Shaping a Minibinder Against an Ankyrin Repeat Protein

A tryptophan stood out at one end of the binding site on the target, an ankyrin repeat domain-containing protein from Actinomycetes. A 68-residue minibinder rested its first helix against this side chain and laid its second along the neighboring surface. All structures and binding effects described here were computed, not measured.

Target sequence: MTPAHRAVENKDLPRLRRLLDDGVDVEEVDGGLTLLQHAIDVELDEHIQTGEPLHVDVTAYLLARGADPLASPGGGAPPAGAASPAGGGSSCGGGSPGGGGTASALHMARVGGHWLAVSLMESWAERGR

Starting binder sequence: QHLNFHGASHLSRRHKQSLVNLFNAARTLLEGAESKENRREIKAFAEAMKRVFKKQLVDTTEFEKLIQ

In silico complex, binder last:
């Protein structure tokens, strides 16, 4: 697990801020998840397991830093060894092998019933059109 | 600064707490902003947050004060 993904897992916003300020890509993928997808998973899992009210601290921060709620690993992030800079390889299978088109953070929030994150992401899209 | 739920009887206690969590997330983002450019970016995002409160029919007066 990358340092940024570990910060998301632990809800460590000060560390996540420092990592992003130091140049970590806000769209970083680890374990098949973007940071935003990971945040949704953590927030849902905590809500389901503890019964505590939904929260959006990490999700809101990532969105404010420019995370794309529609990004999916299959569509966006090439595997390390596939980094042909000329390379059609990084994009050609992106939508298929990872199941990416249905796994965006917004989709995960909708399916999991994270109404607060859904409302926030939709409201953010309205601002951007 | 805190949300005012006067007239928001349509919201459950858990729902209200989730909206408080959104308000506190905005406060945390603004308090953590170390540059004027970062703060402006967060304020622009805060307009989307305000729309969430408006969709829930919650008074936005205190949130507007927070993001000024």
């Amino acid at each position: 697990m990358t340092p940024a993904h570990r910060a998301v897992e632990n809800k460590d916003l000060p560390r996540l801020r420092r990592l992003l300020d130091d140049g970590v890509d806000v769209e970083e993928v680890d374990g098949g998840l973007t940071l935003l997808q990971h945040a949704i998973d953590v927030e849902l899992d905590e809500h389901i397991q503890t019964g505590e009210p939904l929260h959006v601290d990490v999700t809101a921060y990532l969105l404010a830093r420019g995370a794309d709620p529609l990004a999916s690993p299959g569509g966006g992030a090439p595997p390390a060894g596939a980094a042909s800079p000329a390379g059609g390889g990084s994009s050609c299978g992106g939508g298929s092998p990872g199941g990416g088109g249905t796994a965006s953070a917004l989709h995960m929030a909708r399916v999991g019933g994270h109404w607060l994150a859904v409302s926030l992401m939709e409201s953010w899209a309205e601002r951007g059109r | 600064q805190h949300l005012n739920f006067h007239g928001a009887s349509h919201l459950s206690r858990r729902h209200k707490q989730s909206l408080v969590n959104l308000f506190n997330a905005a406060r945390t983002l603004l308090e953590g902003a170390e540059s004027k450019e970062n703060r402006r970016e967060i304020k622009a995002f805060a307009e989307a947050m305000k729309r969430v409160f408006k969709k829930q029919l919650v008074d936005t007066t205190e949130f507007e004060k927070l993001i000024q």

On the binder's first helix, His15, Ser18 and Leu19 surrounded that tryptophan, Trp115, while Ser18 and Asn21 hydrogen-bonded to the backbone of target Leu54. On the second helix, Phe45 lay against a hydrophobic patch formed by target Ala60, Leu63, Ala64, Leu120 and Trp124. Farther along, binder Arg51 and Lys55 formed salt bridges with target Glu126.

A48F yielded a binder predicted to grip the target less firmly than the starting design. Ala48, on the second helix, had fitted against target Ser123 and Trp124, and the variant could not be placed reliably on the target. The phenyl ring probably needed more room than this spot offered. Alanine was retained.

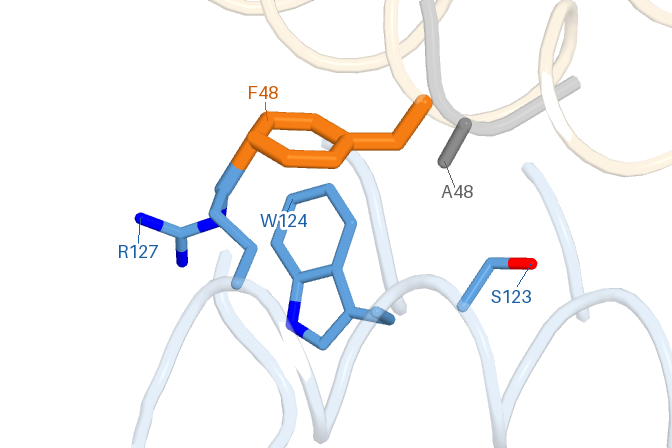
A48F near target Ser123, Trp124 and Arg127, with the old side chain in gray, the new one in orange and target residues in blue. The close-ups each come from a single predicted structure, whose polar contacts are dashed; the description keeps to bonds found in a majority of the models.

In the modelled complex, the G32M variant bound more favorably than the starting design. Gly32, at the end of the first helix, had offered only a backbone hydrogen bond to target Arg17. Methionine kept that bond and packed against target Leu13, Arg17 and Tyr61, while binder Glu34 gained a salt bridge to Arg17. The flexible, nonpolar side chain apparently covered surface that glycine had left bare. This became the best design so far.

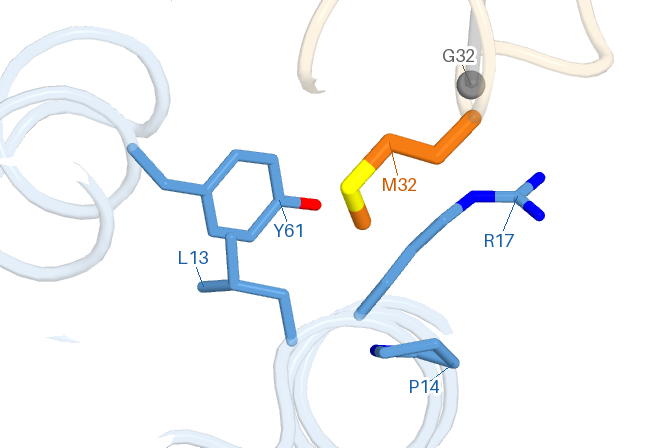
G32M with target Leu13, Pro14, Arg17 and Tyr61.

Introducing L22F and R51N lowered predicted binding, and neither was kept. On the first helix, Leu22 had touched target Leu116, and phenylalanine also reached Val56 and Leu120. On the second, the short, neutral Asn51 lost arginine's salt bridge to target Glu126 and only grazed Ser123. That loss may have outweighed the added packing, although the ring itself could have fitted poorly.

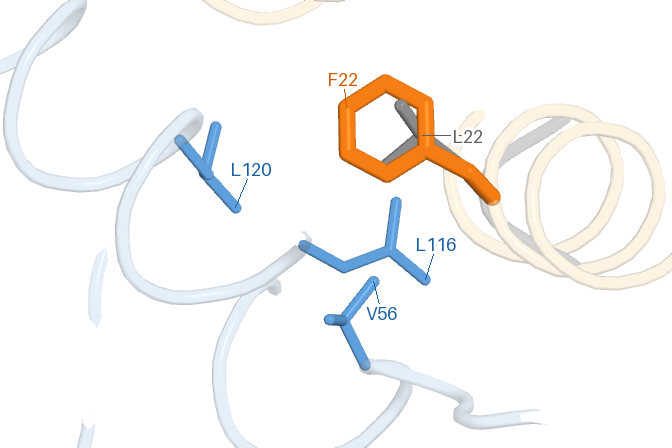
L22F beside target Val56, Leu116 and Leu120.

H15W with L29T was predicted to reduce affinity sharply relative to the best design so far. Both first-helix positions kept their target partners, Trp115 for residue 15 and Ala60 and Tyr61 for residue 29, and threonine added a hydrogen bond to the Tyr61 backbone. However, binder Ser18 lost its bond to target Leu54, and binder Glu34 its salt bridge to Arg17, suggesting that the helix had shifted. The pair was discarded.

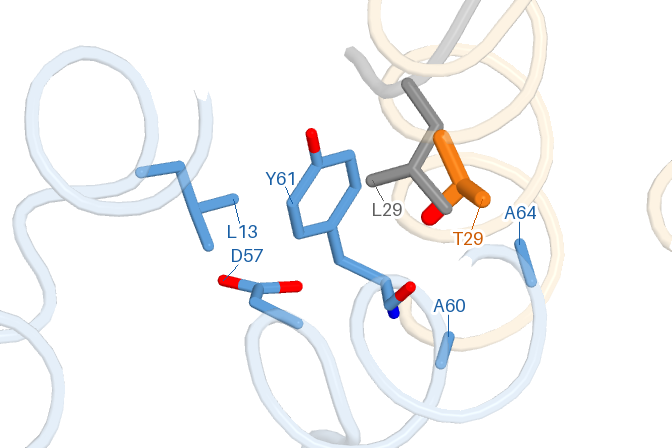
L29T among target Asp57, Ala60, Tyr61 and Ala64.

When binding was computed for S18F, the variant bound far less strongly than the best design so far. Binder Ser18 had nestled against target Trp115 while bonding to the Leu54 backbone. No dependable bound arrangement emerged with phenylalanine, which has no hydroxyl and was probably too bulky for the space. Serine stayed.

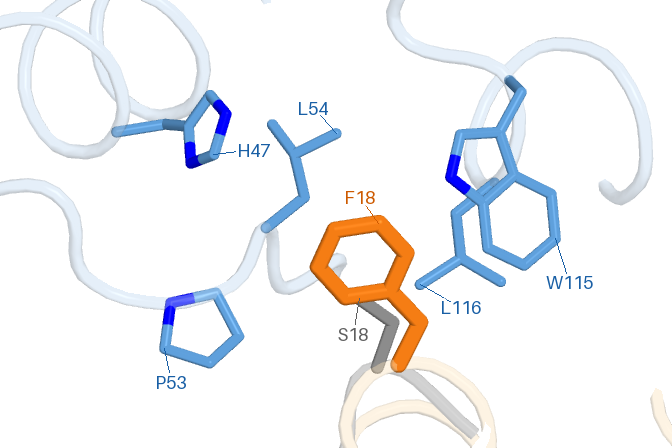
S18F near target Pro53, Leu54, Trp115 and Leu116.

With E37R and F45I, predicted binding improved greatly over the best design so far. Both lay on the second helix, where residue 37 made no lasting target contact before or after. Ile45 touched the same hydrophobic patch as phenylalanine, and binder Ala44 now reached target Trp124, although binder Val52 lost Leu120 and Lys55 lost its hydrogen bond to Ser123. A smaller side chain may have let the helix settle better, but neither mutation was tested alone. Both were carried forward alongside G32M.

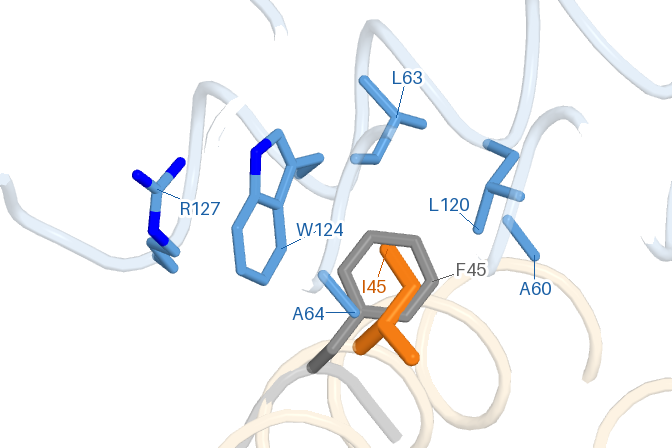
F45I with target Ala60, Leu63, Ala64, Leu120 and Trp124.

L29W and E41R yielded a binder expected to hold the target much less firmly than the best design so far. Trp29 kept leucine's contact with target Tyr61 but lost Ala60, as did binder Ile45. On the second helix, Glu41 had formed a salt bridge with target Arg65, whereas arginine set a positive charge beside it. Crowding and repulsion could both have contributed, and neither mutation was kept.

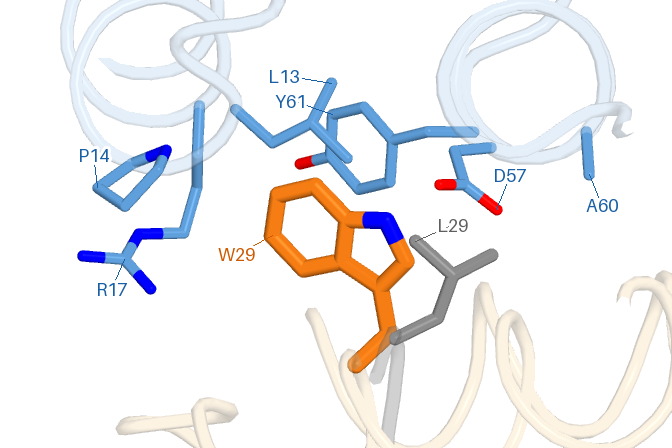
L29W near target Leu13, Asp57, Ala60 and Tyr61.

In the modelled complex, the variant carrying E41V and I45W bound far less favorably than the best design so far. Val41 still touched target Ala64 but could not pair with Arg65. Trp45 retained target Ala64 and Trp124 while losing Ala60, Leu63 and Leu120. The larger side chain thus reached less of the patch, perhaps because its rigid ring could not settle in. The variant was set aside.

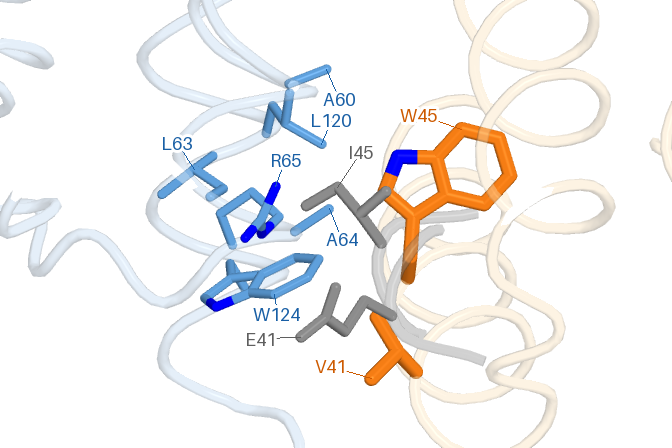
I45W and E41V with target Ala60, Leu63, Ala64, Arg65, Leu120 and Trp124.

Introducing N21Y lowered computed binding. Binder Asn21 had hydrogen-bonded to the backbone of target Leu54. Tyrosine bonded to target Glu52 instead and packed against Pro53 as well as His55. These new contacts apparently did not replace a short amide's hold on the loop backbone, so asparagine remained.

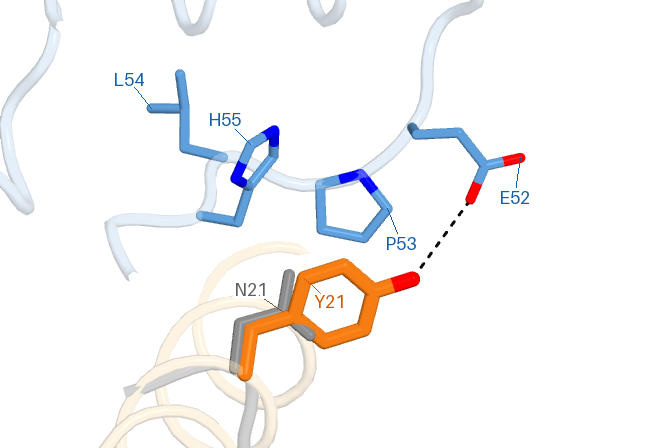
N21Y beside target Glu52, Pro53, Leu54 and His55.

The combination of A25Y, E34M and A44S was predicted to reduce affinity greatly and was not kept. On the first helix, Ala25 had touched target Asp57; tyrosine bonded to its backbone and also reached Leu13 and Ala60. Yet binder Asn21 lost target Leu54 and His55, and binder Leu22 lost Leu116, as though the ring had propped the helix away. In the binder's loop, Met34 gave up the salt bridge to target Arg17, while Ser44 stayed against target Trp124.

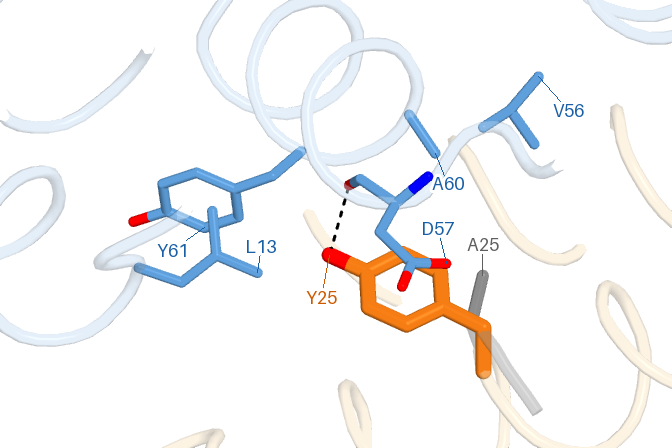
A25Y among target Leu13, Val56, Asp57, Ala60 and Tyr61.

The variant with A25E and V52M was calculated to bind much less strongly than the best design so far. Glu25 bonded to the backbone of target Val56 and Asp57 but brought its negative charge close to that aspartate. On the second helix, Met52 extended valine's contact with target Ser119 to Leu116 and Leu120. Binder Asn21 and Leu22 lost the same contacts as in the Tyr25 variant, suggesting that a large residue 25 dislodged its neighbors. Both mutations were dropped.

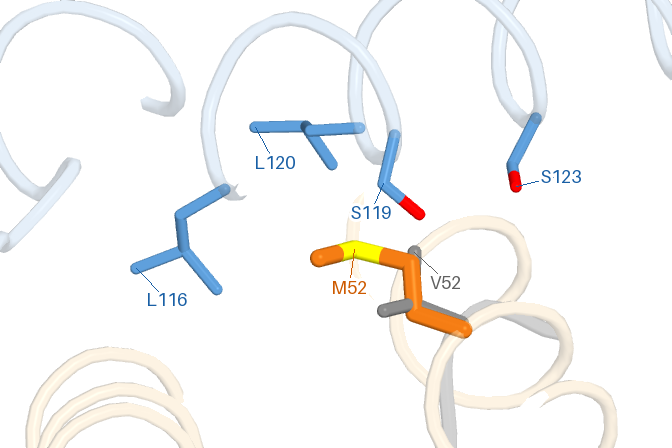
V52M with target Leu116, Ser119, Leu120 and Ser123.

With L19K, I45V and R51L, predicted binding deteriorated severely, and the best design so far stood. Leu19 had packed against target Trp115, Ile45 against the hydrophobic patch, and Arg51 against target Ser123 and Arg127. The variant gave no trustworthy model of the complex, so its contacts could not explain the result. Placing a charge at a nonpolar contact and removing arginine's hydrogen bond to the Ser123 backbone were both plausible costs.

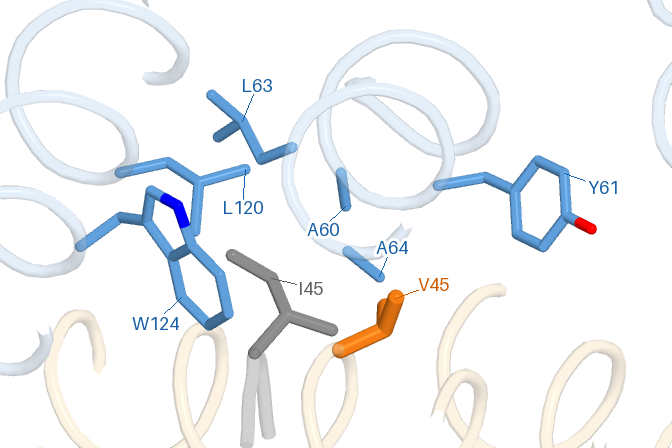
I45V near target Ala60, Tyr61, Leu63, Ala64, Leu120 and Trp124.

L29H, N38E and I45V yielded a binder predicted to grip more firmly than the best design so far. His29 preserved the packing against target Ala60 and Tyr61 and added a hydrogen bond to the Asp57 backbone. On the second helix, Asn38 had only brushed the target, whereas glutamate formed a salt bridge with target Arg17, despite lying near Asp21. Val45 kept target Leu63, Ala64 and Trp124 but lost Ala60 and Leu120. Nearby, binder Met32 gained target Pro14 and lost its backbone bond to Arg17. The new polar contacts may have outweighed the losses, and all three mutations were carried forward.

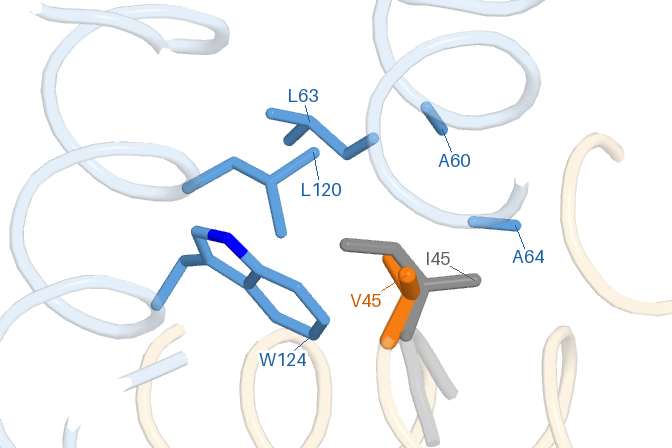
I45V with target Ala60, Leu63, Ala64, Leu120 and Trp124.

In the modelled complex, the A44R variant bound about as favorably as the best design so far. Arginine lay against target Trp124, as alanine had, and added a hydrogen bond to the backbone of Arg129. A bond between a flexible side chain and the end of the target chain was probably worth little. Alanine was retained.

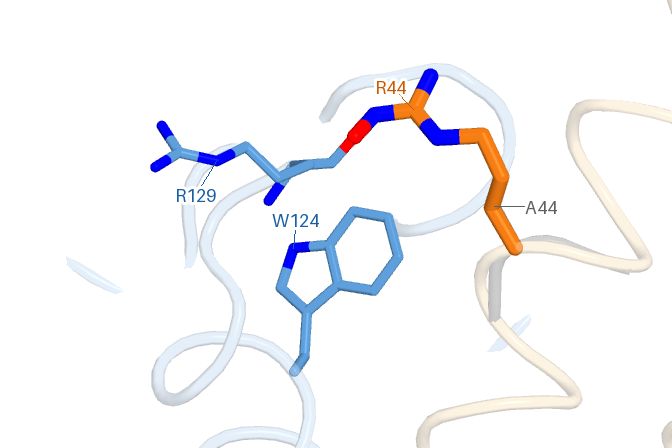
A44R beside target Trp124 and Arg129.

Introducing H15L and M32Y lowered expected binding, and neither was adopted. Leu15 took histidine's place against target Trp115. Tyr32 made a backbone hydrogen bond to target Arg17 but lost methionine's packing against Leu13, Pro14, Arg17 and Tyr61. A rigid ring may have been unable to follow that surface, though the pairing left the cause uncertain.

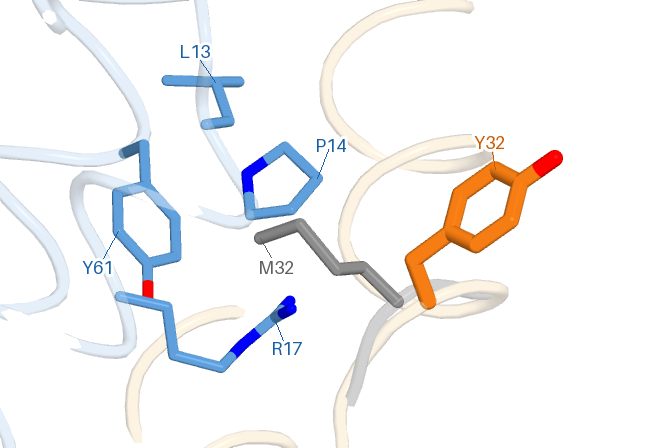
M32Y near target Leu13, Pro14, Arg17 and Tyr61.

H15Q was predicted to leave affinity close to that of the best design so far. Glutamine packed against target Trp115 just as histidine had, which suggested that this contact did not require a ring. Histidine stayed.

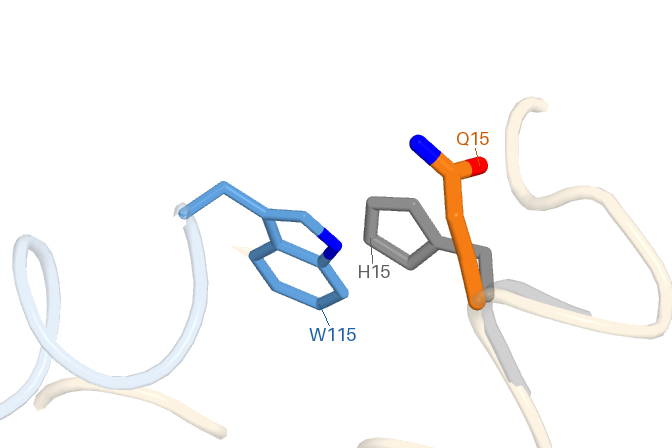
H15Q beside target Trp115.

When binding was computed for E41K, the variant bound about as strongly as the best design so far. In this background, Glu41 only skimmed target Ala64 and Arg65, so there was no salt bridge to lose. Lysine placed a like charge near Arg65 at little apparent cost, a reason not to blame the earlier L29W and E41R result on repulsion alone. Glutamate was kept.

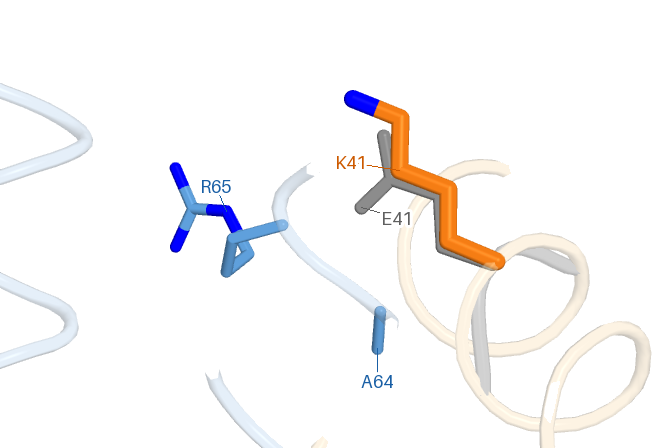
E41K near target Ala64 and Arg65.

With I42V and V58A, predicted binding fell below that of the best design so far. On the second helix, Ile42 had scarcely reached target Ala64, while valine packed against both Tyr61 and Ala64. Binder loop residue 58 had no persistent target contact in either form. Elsewhere, some contacts formed and others broke, including that between binder Leu19 and target Trp115, leaving no clear explanation. Neither mutation was kept.

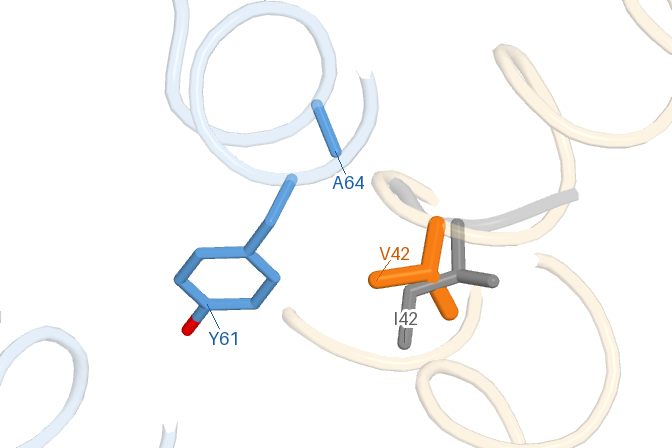
I42V beside target Tyr61 and Ala64.

The best design overall carried L29H, G32M, E37R, N38E and F45V relative to the start. It was predicted to bind far better than the starting design, and its interface was modelled with confidence.

Final binder sequence: QHLNFHGASHLSRRHKQSLVNLFNAARTHLEMAESKRERREIKAVAEAMKRVFKKQLVDTTEFEKLIQ

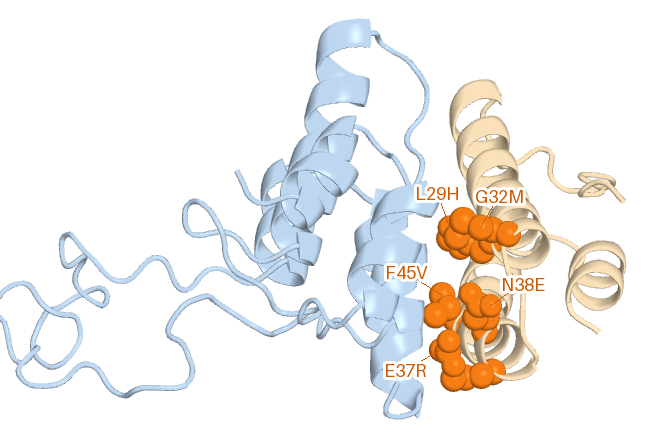
The final complex, with the target in pale blue, the binder in pale orange and the side chains that differ from the start as orange spheres.

On the binder's first helix, the predictions favored compact polar residues, Ser18 and Asn21, bonded to the backbone of target Leu54, with Leu19 and either histidine or glutamine at position 15 against target Trp115. Leu22 covered target Leu116, and position 25 fared best as alanine. Flexible Met32 suited the surface around target Leu13, Arg17 and Tyr61, and was the only improvement isolated by a single mutation. His29, which combined packing with a backbone hydrogen bond, was favored as part of a group.

Beyond that helix, the favored design presented acidic residues 34 and 38 to target Arg17 and basic residues 51 and 55 to target Glu126. Against target Trp124, the predictions preferred alanine at position 48 and, in suitable combinations, isoleucine or valine at 45. They disfavored aromatic replacements at binder positions 18, 21 and 48 and, less certainly because other mutations accompanied them, large residues at 25, tryptophan at 29 or 45, tyrosine at 32 and the loss of Arg51. Added contacts brought no predicted gain in any variant that gave up a hydrogen bond to the backbone of target Leu54.